Q: A methionine on the phosphocarrier protein HPr from Leptotrichiaceae sits at the heart of the site for a 94-residue minibinder.

The target sequence is: MNKIKVKVLNEQGIHARPSTKICAITNKFSGNVFFRCDGENYDAKNIMTILLIGLEKGREFEIIADSGNEKEEMDLLNSLQRLIEIEQFN

The starting binder is: GEEERREVTREAREFLRRFMRRAEARGQEDVLRRFQQVLLEGAEEEDSPEEVLAKLKEVASSPEQAKAALVIFFLHEGGGNDGIRRIAREALAQ

Modelled complex:
Amino acid sequence: MNKIKVKVLNEQGIHARPSTKICAITNKFSGNVFFRCDGENYDAKNIMTILLIGLEKGREFEIIADSGNEKEEMDLLNSLQRLIEIEQFN
Amino acid sequence: GEEERREVTREAREFLRRFMRRAEARGQEDVLRRFQQVLLEGAEEEDSPEEVLAKLKEVASSPEQAKAALVIFFLHEGGGNDGIRRIAREALAQ
Repeated sequence: MNKIKVKVLNEQGIHARPSTKICAITNKFSGNVFFRCDGENYDAKNIMTILLIGLEKGREFEIIADSGNEKEEMDLLNSLQRLIEIEQFN
Repeated sequence: GEEERREVTREAREFLRRFMRRAEARGQEDVLRRFQQVLLEGAEEEDSPEEVLAKLKEVASSPEQAKAALVIFFLHEGGGNDGIRRIAREALAQ
């Protein structure tokens, strides 16, 4: 299991298109992946669950990846960090 | 306006949260999976908002699921324009 902390930087936050881009990545991952915020874990493979969180610009949250394979976990986390913080869903 | 959009969005999220809890309790996770499939395929195929809404409605097999389809569509469109917001508000009032 590995985790990272990320921050939402895009103006409109994680709504429809961001959520579908996240799920395109997370649904290829063999293990469990969660977004953790406000003390709650949210299944990051479920687009409706992601929409429920209301992740707006400025929000920080953790991404938790657990497959039993450290390389796969870190590859997933790095891909999501790049999407969220570097590409900002563009 | 913007205040109305925020209020409708809050109500939509509350409804969706309750709907998902009820679906899980009733063993109806297949509906949730089918809604998700519409959204993911819609992004892949670059479906228009109208096509996405139509496909979400096709998933629904009950009045509650039809309301959920409209609420999911509203949240998917990021609060939407005035027309989409009106549709969500009317669904939530039922």

How do they meet?

A: That methionine, target M48, lies against binder M20, L32, F35 and I72. The binder's first helix covers target L52, its second runs past target I47 and T20, and its fourth reaches target A16. Every structure and outcome here is a model's prediction, untested by experiment. Each variant is compared with the working design, the best so far.

Q: Is R17I+Q36V+L40T a stronger binder than the start, or a weaker one?

A: A far weaker one, as predicted. In the start, binder R17 rests on target L52, L40 meets target T20, and Q36 hydrogen-bonds to the backbone of target K45 and I47. Valine's side chain cannot make those bonds, but the variant has no reliable placement, and no swap can be singled out.

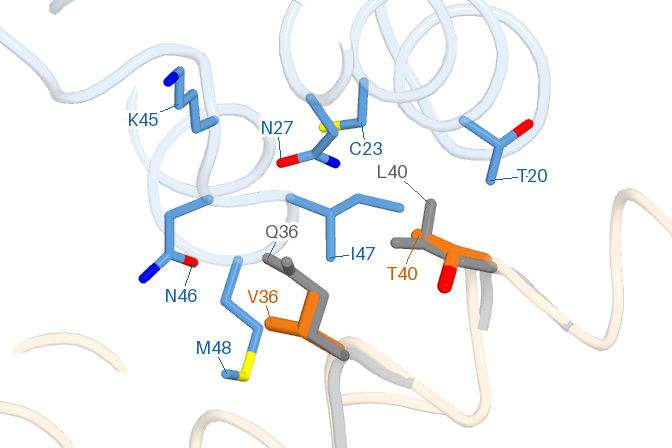
Q36V+L40T is laid onto the earlier pose near target T20, K45 and I47, with old side chains gray, new ones orange and target residues blue. The close-ups each come from a single predicted structure, whose polar contacts are dashed; the text follows the consensus of the predictions, so the two can differ.

Q: Where does D30E fall: stronger, weaker or no change?

A: Essentially no predicted change, so D30 stays. Neither acid at this helix 2 position keeps in touch with the target.

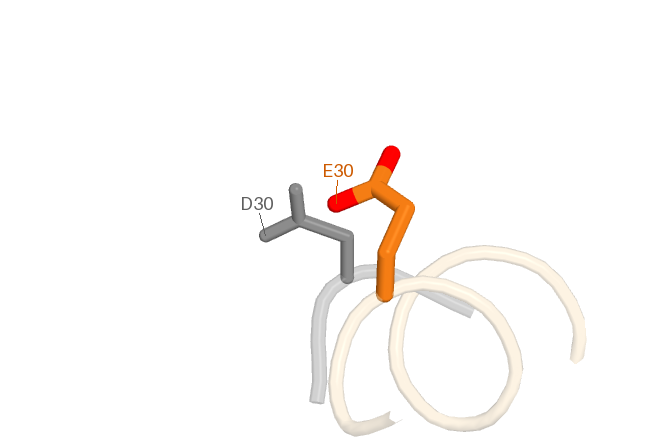
D30E is shown, with no target residue near enough to draw.

Q: Would R13A+Q36E+L40F be worth keeping?

A: No, predicted binding declines. F40 reaches target C23 and I47 as well as T20, but A13 gives up a hydrogen bond to the backbone of target L51, and E36 loses glutamine's backbone bonds. Those losses may outweigh both the added packing and a new salt bridge from binder R6 to target E56.

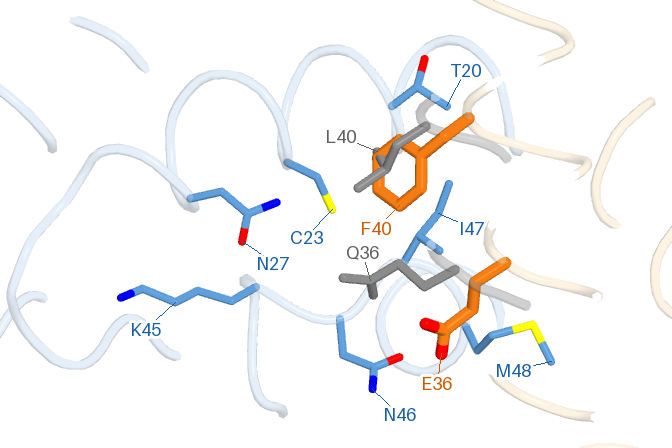
Q36E+L40F appears beside target T20, C23, K45 and I47.

Q: Which describes H76F better, stronger or weaker?

A: Stronger, in the model, and it becomes the working design. On helix 4, histidine touches only target A16. Phenylalanine also meets target T20 and I47, and its backbone hydrogen-bonds to that of A16. A larger, nonpolar ring probably suits these methyl-bearing side chains.

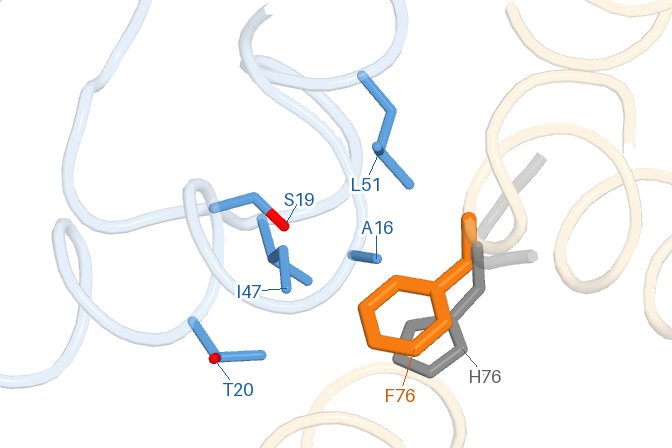
H76F is shown with target A16, T20, I47 and L51.

Q: How would you sort L40T: stronger, weaker or unchanged?

A: Weaker, by prediction. L40 on helix 2 lies against target T20 and C23, while threonine makes no lasting contact. It seems too short to span the gap.

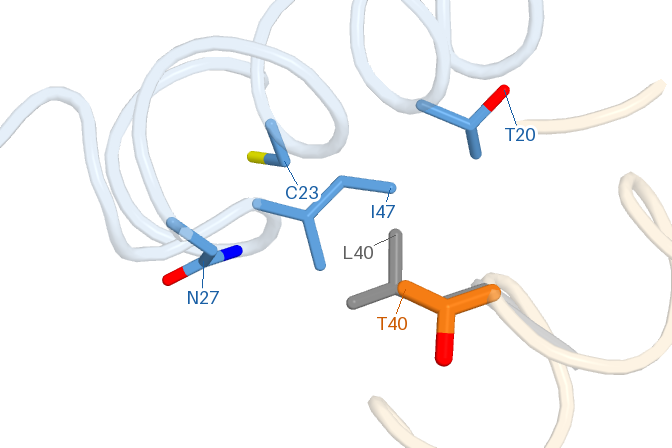
L40T is drawn near target T20 and C23.

Q: Is L32V+Q36W+F76W worth adopting?

A: No, modelled binding drops sharply. Binder position 32 only grazes target M48 either way. W36 still touches target I47 but loses the backbone bonds, and W76 trades target T20 and I47 for target R17. The bulky rings may fit poorly, though their effects are not separated.

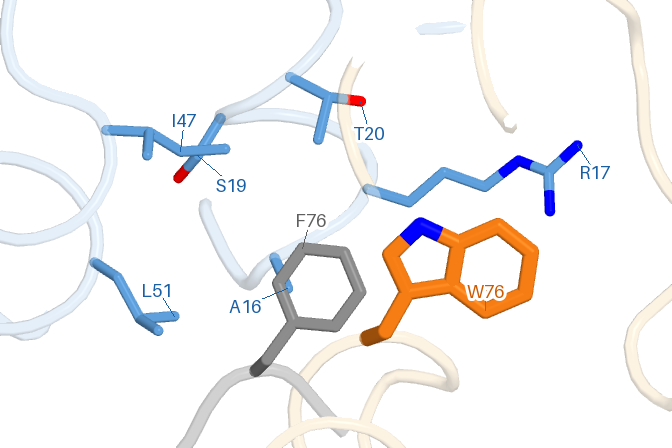
F76W appears with target A16, R17, T20 and I47.

Q: Does A43L make a stronger binder or a weaker one?

A: A much weaker one, the model says. A43 on helix 2 sits against target T20, and leucine adds target K21. More contact does not help here, possibly because the larger side chain crowds the helices.

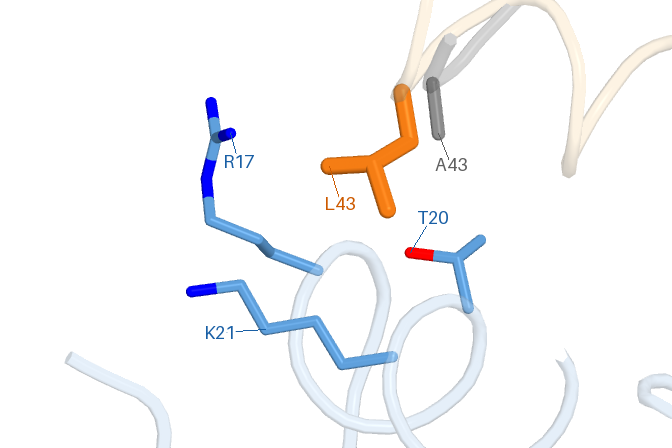
A43L is shown beside target R17, T20 and K21.

Q: Stronger, weaker or no change for Q36I?

A: Far weaker, as computed. Isoleucine leans on target I47 and M48 but cannot reproduce the amide's bonds to the backbone of target K45 and I47. Binder R17 also slips off target L52, and L40 off target T20. This lone swap suggests that glutamine helps position the wider interface.

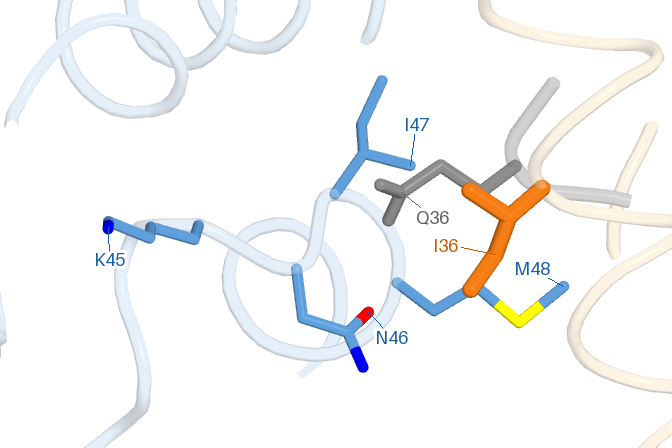
Q36I is drawn with target K45, N46, I47 and M48.

Q: Would R17L+F35D+F76L earn a place?

A: No, predicted binding falls steeply. Binder L17 still meets target L52, but D35 puts a charge against nonpolar target M48, where a ring was. L76 retains target A16 while losing T20 and I47. Either the charge or the lost packing could be costly.

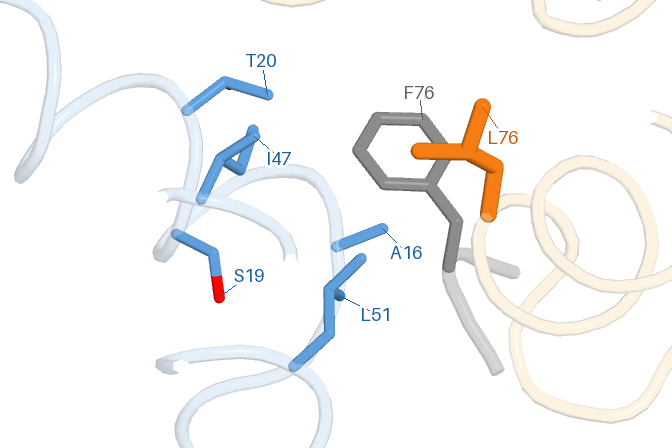
F76L appears near target A16, T20 and I47.

Q: Is M20Q+E24R+I84A stronger or weaker than the working design?

A: Stronger, by prediction, and all three swaps are carried forward with H76F. On helix 1, Q20 keeps methionine's contact with target M48 but releases L52, while R24 hydrogen-bonds to target T49, which glutamate does not engage. Position 84 on helix 5 stays off the interface. Binder Q36 gains a bond to target N27 and L75 meets target L51, although A43 and F76 ease away from target T20. Arginine's reach may help, but the credit belongs to the set.

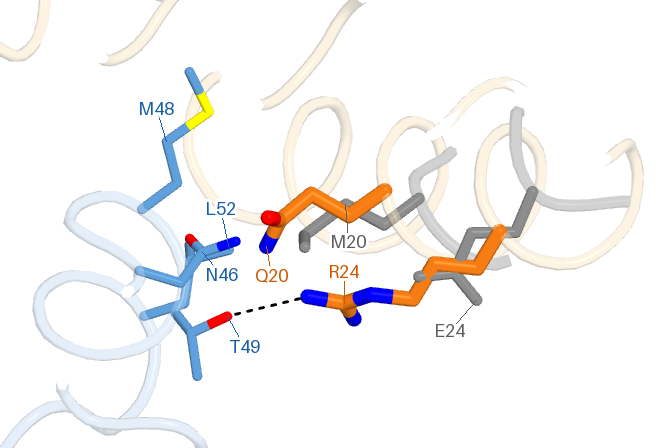
M20Q+E24R is shown with target M48, T49 and L52.

Q: Which bin takes A43N: stronger, weaker or no change?

A: Much weaker, in the model. Alanine now just brushes target T20, whereas asparagine hydrogen-bonds to target R17 and T20. Yet binder Q36 loses target N27, and L75 loses target L51. The new bonds may come at the price of a shifted fit.

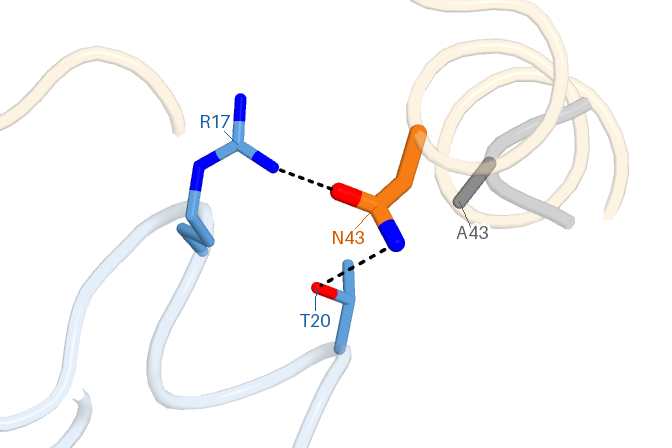
A43N is drawn beside target R17 and T20.

Q: Would you keep V31L+E45R+F73V?

A: No, expected binding declines greatly. None of these binder positions holds a target contact before or after. Elsewhere, binder L16, Q36 and L40 lose target M48, N27 and C23, respectively, which suggests an indirect effect.

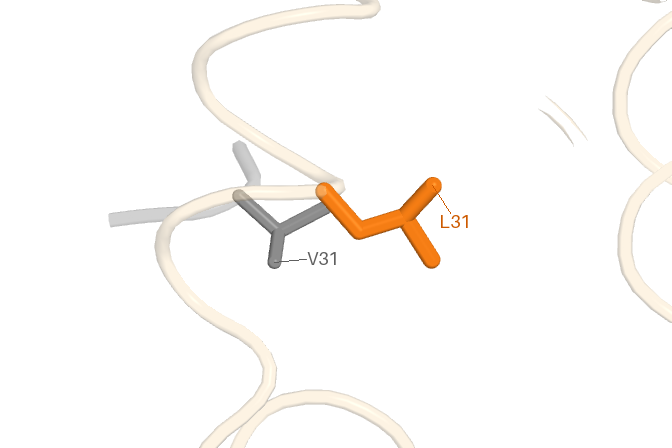
V31L appears with no target residue close enough to show.

Q: And F73V alone, stronger or weaker?

A: Far weaker, as predicted, so this swap suffices for a large drop. Neither residue at this helix 4 position steadily touches the target, yet binder F35, Q36 and L40 lose target M48, N27 and C23, respectively. The ring may brace the binder's own fold.

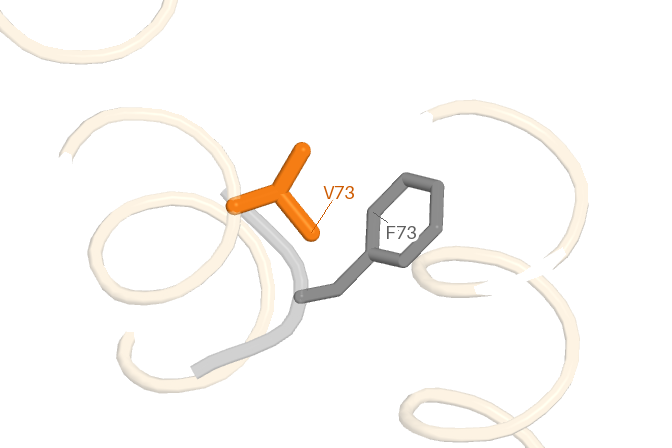
F73V is shown, with no target residue within drawing range.

Q: Does L16F+F35I+L75F count as stronger, weaker or unchanged?

A: Much weaker, as modelled. F16 and I35 keep their predecessors' partners around target M48, and F75 adds target L52 to L51. However, binder R13 loses its bond to the backbone of target L51, Q36 loses target N27, and F76 leaves target I47. Reshaping the nonpolar surface may push these partners out of line.

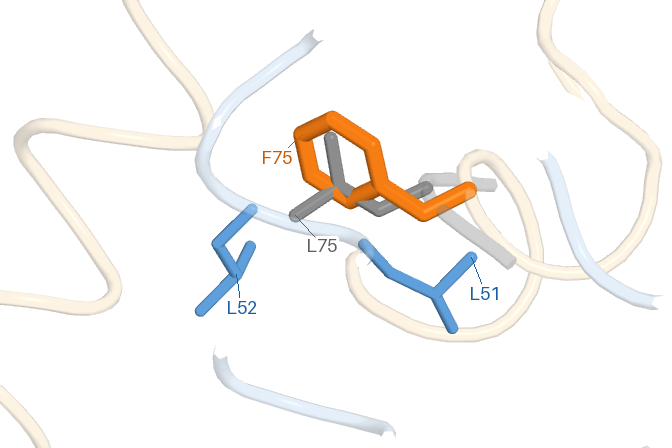
L75F is drawn near target L51 and L52, with the old binder laid onto the new pose.

Q: Is A43G worth keeping for binding?

A: No, predicted binding drops heavily. Both residues only skim target T20, and contacts elsewhere are both gained and lost, offering no clear explanation. Glycine's flexibility may destabilize helix 2.

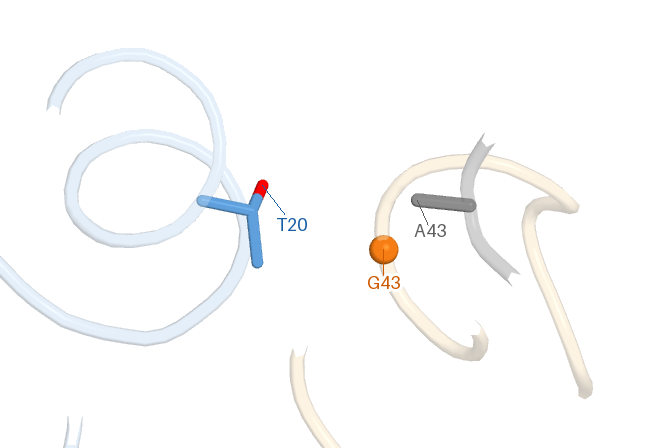
A43G appears beside target T20.

Q: Which fits L16V+R24L+Q36L, stronger binder or weaker?

A: Far weaker, by prediction, and the model cannot place it with confidence. The swaps shorten L16, which covers target M48 and L52, and remove the groups that bond to target T49, N27 and the backbone of K45 and I47. Their separate costs are unknown.

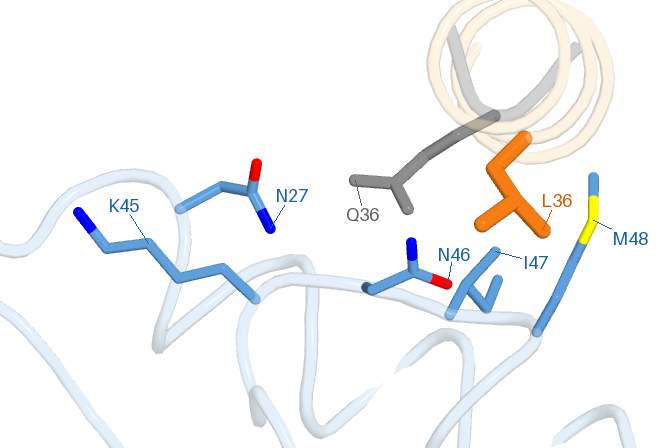
Q36L is laid onto the earlier pose near target N27, K45 and I47.

Q: Where would you put Q20L+Q36E+E77W: stronger, weaker or no change?

A: Much weaker, as computed. L20 still meets target M48, and W77 merely grazes target A16, where glutamate has no steady contact. E36 touches target I47 but loses glutamine's hydrogen bonds, plausibly because a carboxylate cannot donate a hydrogen as an amide can. The other swaps may contribute too.

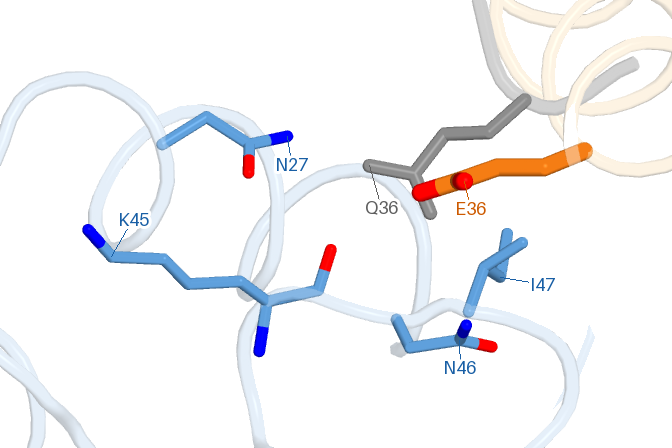
Q36E is shown with target N27, K45, N46 and I47.

Q: Which design comes out best overall?

A: The one carrying M20Q+E24R+H76F+I84A. It is predicted to bind far better than the start, with a confidently modelled interface.

Its sequence is: GEEERREVTREAREFLRRFQRRARARGQEDVLRRFQQVLLEGAEEEDSPEEVLAKLKEVASSPEQAKAALVIFFLFEGGGNDGARRIAREALAQ

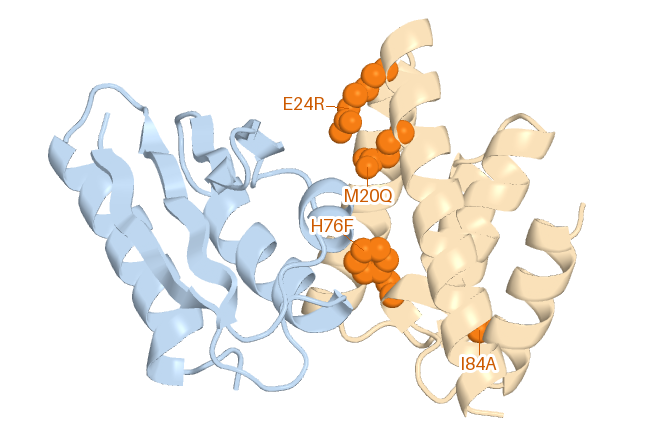
The whole final complex shows the target in pale blue and the binder in pale orange, with the M20Q+E24R+H76F+I84A side chains as orange spheres.

Q: What does this target want from a binder?

A: The predictions favor fitted nonpolar packing, held in register by hydrogen bonds. Binder L16, Q20, F35 and I72 surround target M48, L39 covers target I47, and L75 meets target L51. Leucine at 40 reaches target T20 and C23 where threonine falls short. Phenylalanine at 76, against target A16, I47 and L51, is the only gain traced to a single swap.

On the polar side, they favor glutamine at 36, bonding to target N27 and the backbone of K45 and I47. Every variant replacing it fares worse, though only Q36I isolates the position. Long arginines line helix 1, with binder R13 and R17 bonding to the backbone around target L51 and L52, and R24 to target T49. R24's benefit is seen only together with Q20 and A84.

They also favor keeping alanine at 43, where leucine, asparagine and glycine all do badly, and phenylalanine at 73, despite its lack of steady target contact. What they disfavor is added bulk or new contacts that cost the existing hydrogen bonds.